Shaping a nanobody against methylthioribose-1-phosphate isomerase

The surface this nanobody covers is mostly helical. It belongs to methylthioribose-1-phosphate isomerase from Yersiniaceae, where two helical stretches, bordered by loops and a little strand, mix charged side chains with leucines and alanines.

The target sequence, which may be one domain of the enzyme: MQALNTTSLSLQDNRLQILDQQALPQEKCWLPCDSVDELVGHIRALRVRGAPLIGLSASLLLALLAERGLSQAELEQALQTLRASRPTAVNLMNNLDRMKQALAQPDWVSAMAEEALRLVEEDRTLCDRIADNGPSG

The starting nanobody, 117 residues long: QVQLQESGGGLVQPGGSLRLSCAASGFTVSTRDMRWYRQAPGEEREFVAFIGRLSGATNYADSVKGRFTISRDNGKNTLYLQMNSLKPEDTAVYFCVAVDKYLRQSWGQGTQVTVSS

Structure prediction before any mutation:
């Protein structure tokens, strides 16, 4: 099975886990995120903070639910629920718009997976440029 | 170059079992959405089974649910389709398919499965 690990996100063995930011710095706790309701709960409890992380978590969760067989209609409802969870978070809104476009594709399961991974890679690239602190070529 | 080579097809009696293999080269099977399709004579290609790149979640066409199992072995870079309780309706050429990050499909040459008395 493919694993994806970042500082704050882990995707292993068919499960999305997020780092509990409310437990930091005292504890490093990884929390399951298997449903939209769980993610919304983590967002409302400030266990997932910052618009980039919220957007990536939502995008990966939607792609995982599509792989697990949720219908297009169920995924559209999931998008609406996630959009309502933080309507002022611009990164979340932008990420959900891209996931909605992927959901409209004929092969939406593969399209959503690839779009979610593109969003993760774009965030990693942005962080690399900021850490580089200047032009490198 | 991406290449897919199916094997393991053959003639089998109704109720029998076969395991199809798809050896992949040019990519790692865990990095792509992988699928089995089949095509009976005179018919369109039909989806059979899917295994996702993100989580390894699987799904199946209704006609094969409970009888067929898709799996992969990353060490051998090989996709499998275990086919149990085979029926004459399962007679087809079976294709291994990989989907890349641009949603392009790579298809194998296919392996014939024939279910008859």
């Amino acid at each position: 099975m493919q694993a994806l690990n970042t500082t704050s996100l882990s995707l292993q063995d068919n499960r999305l886990q997020i780092l509990d930011q409310q437990a930091l710095p005292q504890e490093k706790c990884w929390l399951p995120c298997d449903s939209v309701d769980e993610l919304v709960g983590h967002i409302r409890a400030l266990r997932v903070r910052g618009a980039p992380l919220i957007g990536l978590s939502a995008s990966l969760l939607l792609a995982l639910l599509a792989e697990r067989g949720l219908s297009q209609a169920e995924l559209e409802q999931a998008l609406q629920t996630l959009r309502a969870s933080r309507p002022t978070a611009v990164n979340l809104m932008n990420n959900l718009d891209r996931m909605k476009q992927a959901l409209a594709q004929p092969d939406w399961v593969s399209a959503m997976a690839e779009e979610a991974l593109r969003l993760v890679e774009e965030d990693r690239t942005l962080c690399d440029r900021i850490a580089d602190n200047g032009p490198s070529g | 170059q991406v290449q897919l080579q199916e094997s393991g097809g053959g003639l089998v009696q109704p109720g029998g079992s076969l395991r199809l293999s798809c050896a992949a080269s040019g990519f790692t099977v865990s990095t792509r959405d992988m699928r089995w399709y089949r095509q009976a004579p005179g018919e369109e290609r039909e989806f059979v089974a899917f295994i996702g790149r993100l989580s390894g979640a699987t799904n199946y066409a209704d006609s094969v649910k409970g009888r067929f199992t898709i799996s992969r072995d990353n060490g051998k870079n090989t996709l499998y389709l275990q086919m149990n309780s085979l029926k004459p309706e399962d007679t087809a050429v079976y294709f291994c398919v990989a989907v890349d990050k641009y949603l392009r499909q790579s298809w194998g040459q296919g392996t014939q499965v024939t279910v008859s008395s």

Residues are numbered sequentially along each chain, with no antibody numbering scheme. All structures and binding outcomes here are computed, and none has been checked by experiment. Each round makes one mutation in the template, meaning the best design so far, within the nanobody's binding loops: CDR1, CDR2 and CDR3.

1. Y102E replaces the nanobody's Tyr102, a CDR3 residue with no lasting contact with the target. The predicted outcome for engagement of the target is no change, and the template stays. Glutamate finds no steady partner either, which probably explains why such a different side chain matters so little.

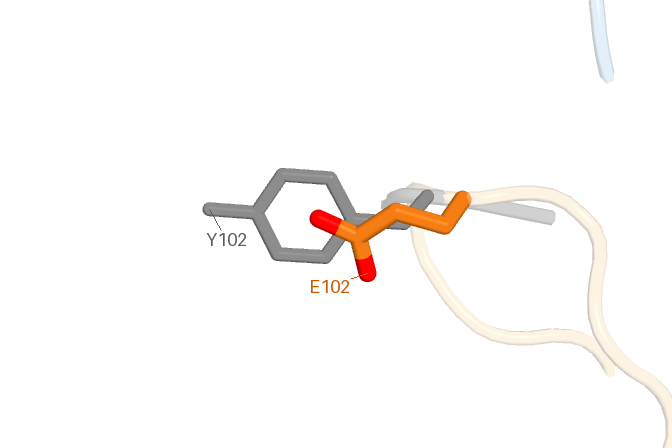
Y102E, with the old side chain in gray and the new one in orange; target residues, blue in these close-ups, are too distant to be drawn here. Throughout, dashed lines are the polar contacts of just the one model drawn; some don't hold up in repeat predictions, and the text doesn't count them.

2. K101R changes Lys101 in CDR3, whose backbone hydrogen-bonds to the target's Arg118. The modeled complex suggests that binding is about the same as the template's, so lysine stays. Arginine keeps the backbone bond, rests against the target's Glu114 and forms a salt bridge with Glu121. It also brings its positive charge near Arg118, which may cancel those gains.

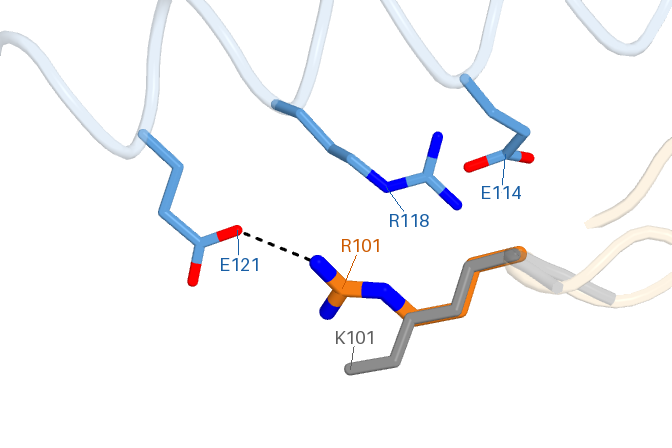
K101R beside the target's Glu114, Arg118 and Glu121.

3. R35Q alters Arg35 in CDR1, which forms a salt bridge with the target's Asp107 and a hydrogen bond with Ser110. The bottom line is poorer predicted binding, and the mutation is dropped. Glutamine holds neither partner, and the nanobody's Phe50 loses its contact with the target's Glu67. The shorter, neutral side chain probably lacks the reach and charge this spot calls for.

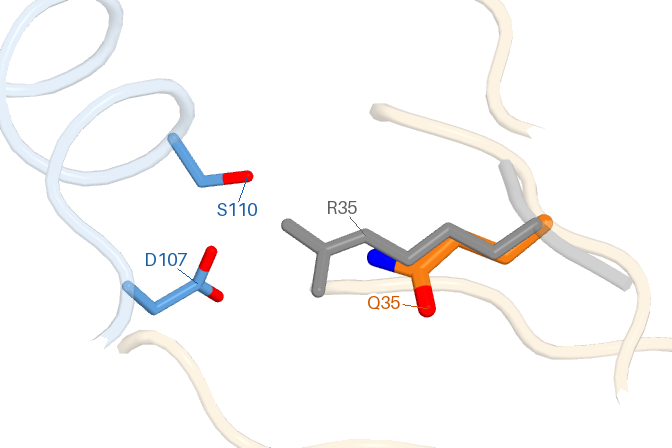
R35Q with the target's Asp107 and Ser110.

4. N59R replaces Asn59 in CDR2, which only grazes the target's Glu67. The computed outcome is better engagement, and N59R joins the template. Arginine hydrogen-bonds to the backbone of Glu67. Its length likely helps it reach a carbonyl near the end of that helix, where such groups are often free to accept a bond.

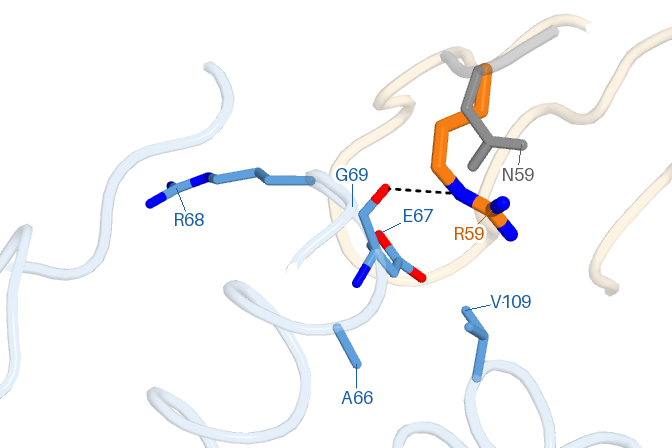
N59R near the target's Ala66, Glu67, Arg68, Gly69 and Val109.

5. R35L puts leucine in place of the nanobody's Arg35, the partner of the target's Asp107 and Ser110. The model suggests that this loosens binding relative to the template, so arginine stays. Leucine makes no stable contact with the target. With both a polar and a hydrophobic substitute falling short, the loss of arginine's long, charged side chain is the likely common cause.

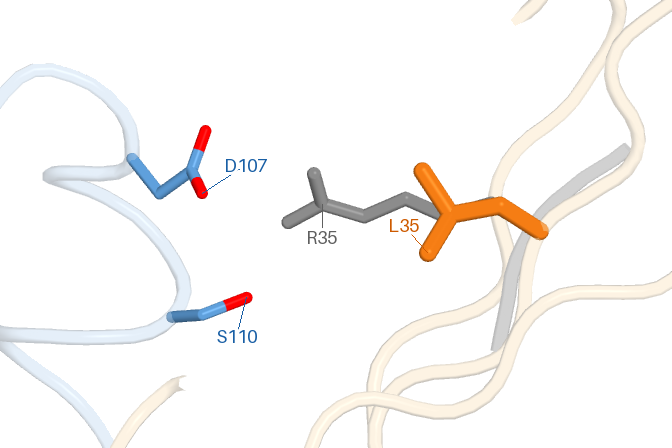
R35L with the target's Asp107 and Ser110.

6. K101R is tried on the template carrying N59R, where the nanobody's Lys101 only brushes the target's Glu114 and Arg118. The upshot is that predicted binding is unaffected, and the template stands. Arg101 bonds to Arg118 through its backbone, with no salt bridge this time. A backbone bond needs no particular side chain, so arginine seems to offer little over lysine.

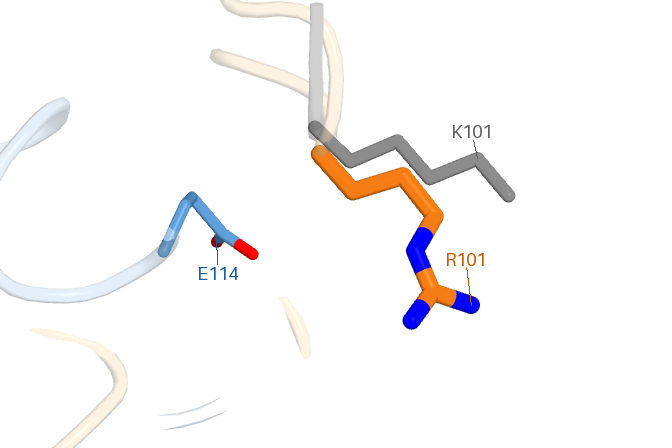
K101R next to the target's Glu114.

7. A57S adds a hydroxyl to Ala57 in CDR2, which lies against the target's Glu67 and Arg68. Engagement is predicted to stay about level, and alanine is retained. Serine still touches Glu67 but gives up Arg68, suggesting that the latter contact contributes little.

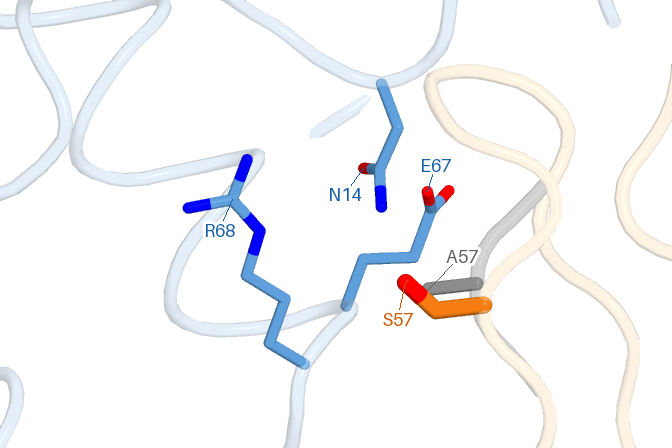
A57S among the target's Asn14, Glu67 and Arg68.

8. L103T changes Leu103 in CDR3, which rests on the target's Ser110 and Ala111. The modeled complex points to looser binding, so the mutation is left behind. Threonine keeps only the Ala111 contact, and the nanobody's Ala57 comes away from the target's Arg68. A smaller, more polar side chain probably covers this patch of helix less well.

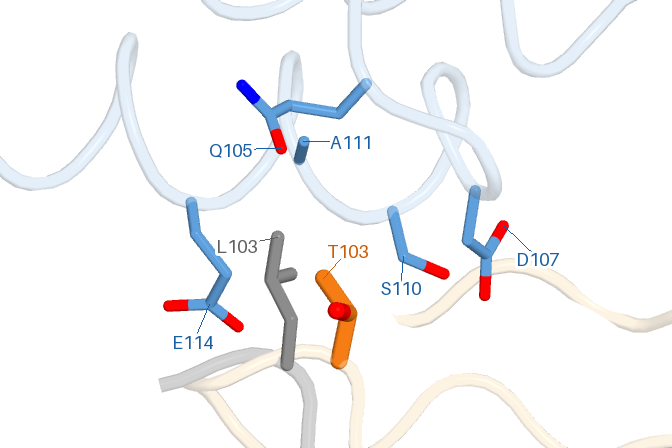
L103T with the target's Gln105, Asp107, Ser110, Ala111 and Glu114.

9. G56Y places an aromatic ring at Gly56 in CDR2, which has only glancing contact with the target's Met1 and Glu67. On balance, predicted binding is unaffected, and glycine stays. Tyrosine merely skims the target's Asn14, so the ring appears to be accommodated without finding a useful surface.

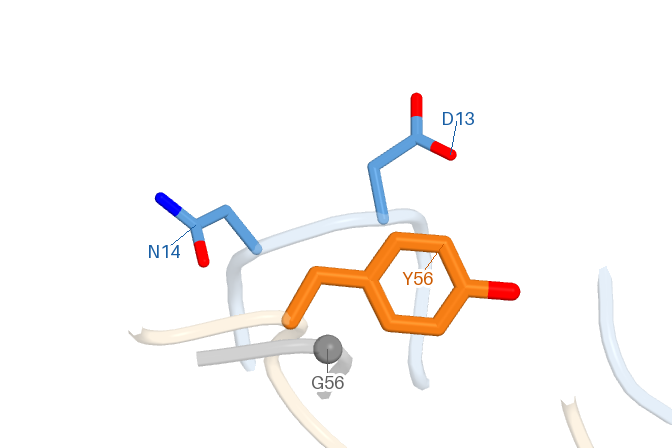
G56Y near the target's Asp13 and Asn14.

10. L103I swaps the nanobody's Leu103, seated on the target's Ser110 and Ala111, for its isomer. The computed outcome for engagement is no change, and the template keeps leucine. Isoleucine holds both contacts and also touches the target's Asp107 and Glu114. Taken with the threonine result, this suggests that hydrophobic bulk matters more here than exact branching.

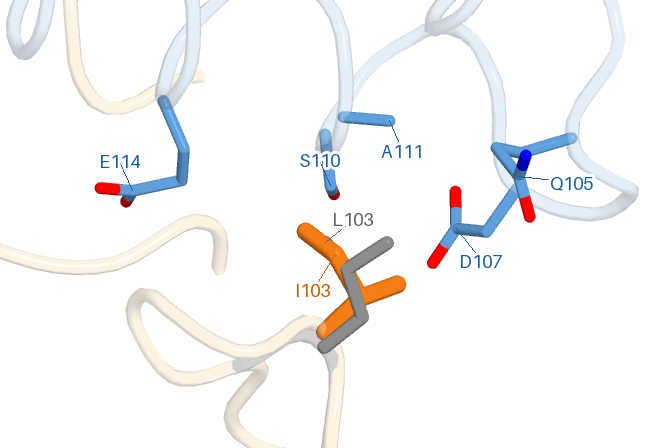
L103I with the target's Gln105, Asp107, Ser110, Ala111 and Glu114.

11. G52H gives a side chain to Gly52 in CDR2, which lightly touches the target's Glu67. The model suggests far weaker binding, and the mutation is discarded. The variant cannot be placed reliably on the target, so there are no new contacts to interpret. Histidine may crowd the interface, or the loop may need a backbone shape that favors glycine.

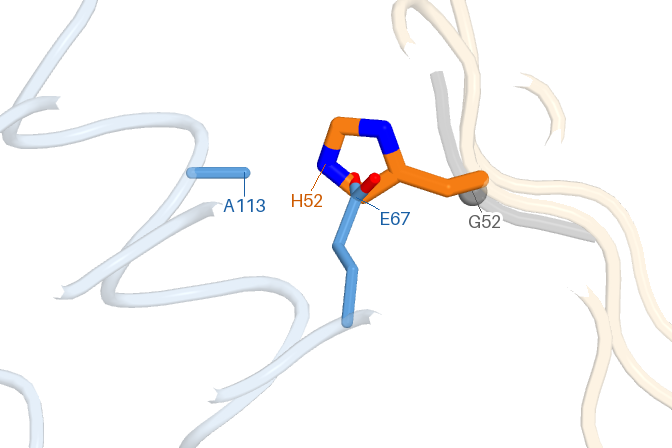
G52H laid onto the template's pose, with the target's Glu67 and Ala113.

12. V99T exchanges a methyl for a hydroxyl on Val99 in CDR3, just within reach of the target's Asp107 and Ser110. The bottom line is improved predicted binding, and V99T joins N59R in the template. Threonine touches the same residues just as faintly, while the nanobody's Ala57 loses contact with the target's Arg68. A hydroxyl may suit these polar surroundings, but the contacts do not explain the gain.

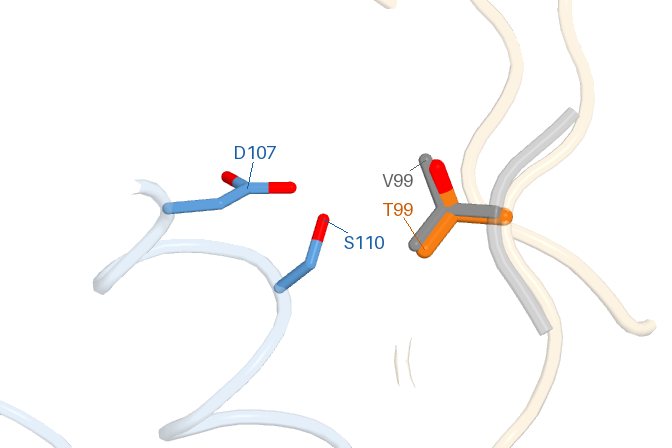
V99T beside the target's Asp107 and Ser110.

13. R53S shortens Arg53 in CDR2, which lies along the target's Glu114 and Leu117 and forms a salt bridge with the former. The predicted outcome is a large loss of engagement, so arginine stays. Ser53 makes backbone hydrogen bonds to the target's Gln2 and Glu67, and the nanobody's Leu103 picks up the target's Gln105. These additions apparently cannot replace the charge pairing and packing of the long arginine side chain.

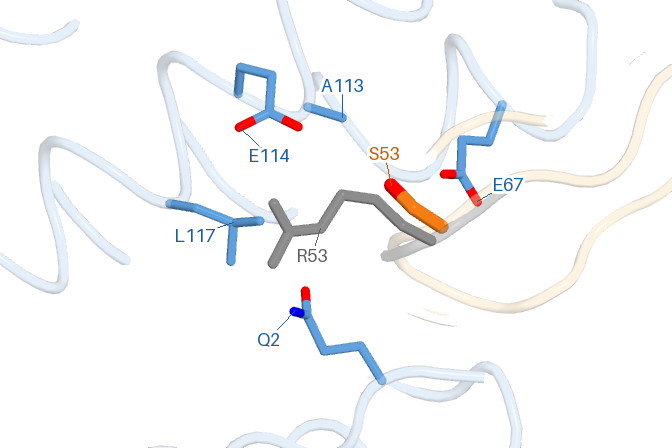
R53S among the target's Gln2, Glu67, Ala113, Glu114 and Leu117.

14. D33S removes the charge from Asp33 in CDR1, which touches and hydrogen-bonds to the target's Ser110 but sits near the similarly negative Glu67. The modeled complex suggests no real change in binding, and aspartate is kept. Serine only grazes both residues, while the nanobody's Ala57 regains the target's Arg68. Relief from repulsion may roughly offset the lost hydrogen bond.

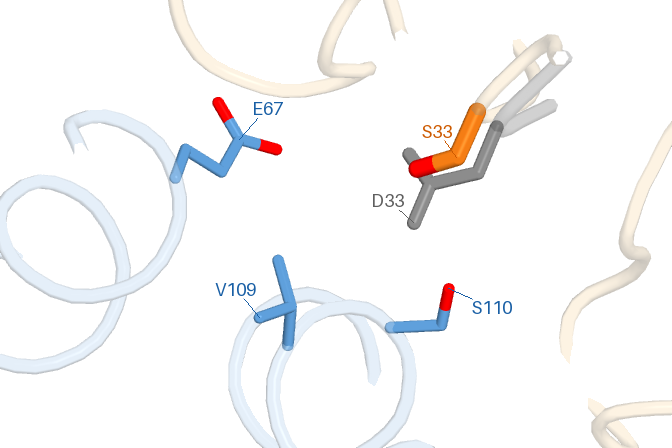
D33S with the target's Glu67, Val109 and Ser110.

15. S55I replaces Ser55 in CDR2, which sits against the target's Asn14 and hydrogen-bonds to both it and Glu67. The net result is stronger predicted binding, and S55I enters the template. Isoleucine gives up the side-chain hydrogen bonds, keeps a backbone bond to Glu67 and nestles against the target's Asn14, Leu64 and Arg68. The backbones of the nanobody's Gly56 and Ala57 now also bond to Glu67, although its Arg53 and Leu54 shed some packing. Added hydrophobic contact and a better seated loop probably outweigh the losses.

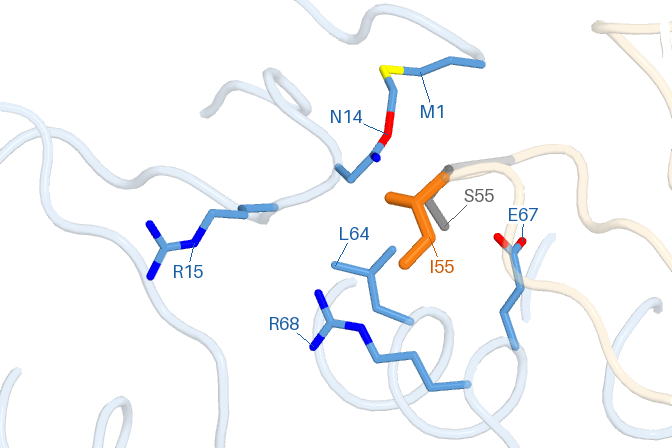
S55I among the target's Met1, Asn14, Arg15, Leu64, Glu67 and Arg68.

16. A57G strips the methyl from the nanobody's Ala57, which now leans on the target's Glu67 and Arg68 and bonds to Glu67 through its backbone. The predicted outcome for engagement is no change, and the template stays. Glycine keeps the bond but loses the packing. Elsewhere, the nanobody's Arg59 gains contacts with the target's Ala66 and Gly69, while the nanobody's Arg53 and Lys101 lose some packing. As with serine, the side chain at this position seems to matter little.

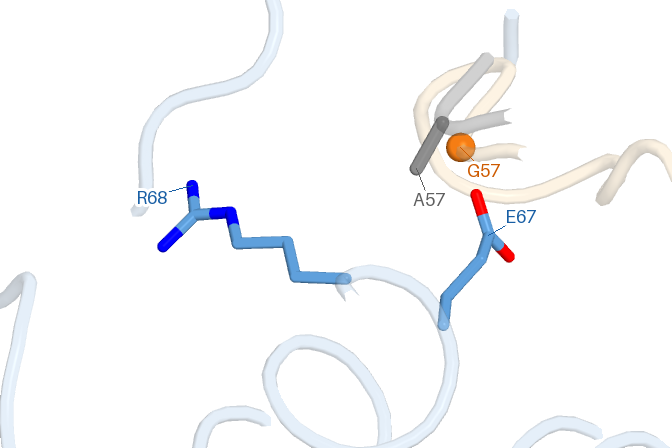
A57G beside the target's Glu67 and Arg68.

The best design overall comes from round 15 and carries N59R, V99T and S55I. It is predicted to bind far better than the starting nanobody, and its interface is modeled with confidence.

Its sequence: QVQLQESGGGLVQPGGSLRLSCAASGFTVSTRDMRWYRQAPGEEREFVAFIGRLIGATRYADSVKGRFTISRDNGKNTLYLQMNSLKPEDTAVYFCVATDKYLRQSWGQGTQVTVSS

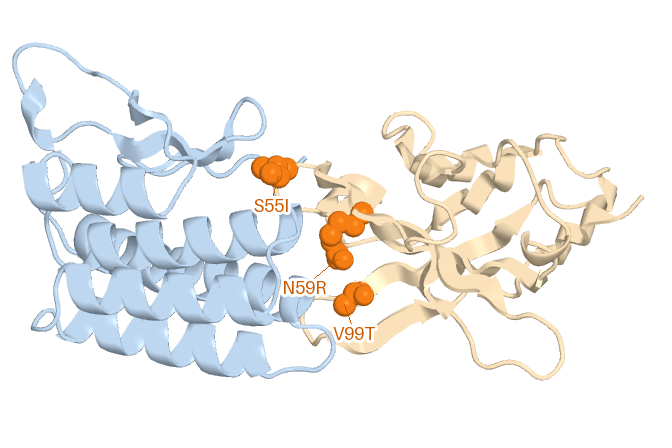
The whole final complex, with the target in pale blue, the nanobody in pale orange and the side chains changed by S55I, N59R and V99T as orange spheres.

So what does this target want from a binder? The predictions favor a CDR2 fitted closely around the target's Glu67, with the backbone of nanobody residues 53 to 57 supplying hydrogen bonds. Hydrophobic side chains surround that contact: isoleucine does better than serine at position 55, and the nanobody's Phe50 and Leu54 lie against the helices, though neither is tested by mutation. The models also favor long, positive side chains at nanobody positions 35 and 53, where arginines pair with the target's Asp107 and Glu114 respectively, and leucine or isoleucine at 103 to cover the target's Ser110 and Ala111.

The nanobody's Arg59 and Thr99 are favored too, for less certain reasons, since neither makes a firm contact in the final model. The substitutions tried at its positions 33, 56, 57, 101 and 102 make little predicted difference. The changes to avoid, according to the predictions, are trading either salt-bridging arginine for a shorter neutral residue, putting a small polar side chain at 103, and introducing a bulky one such as histidine at Gly52.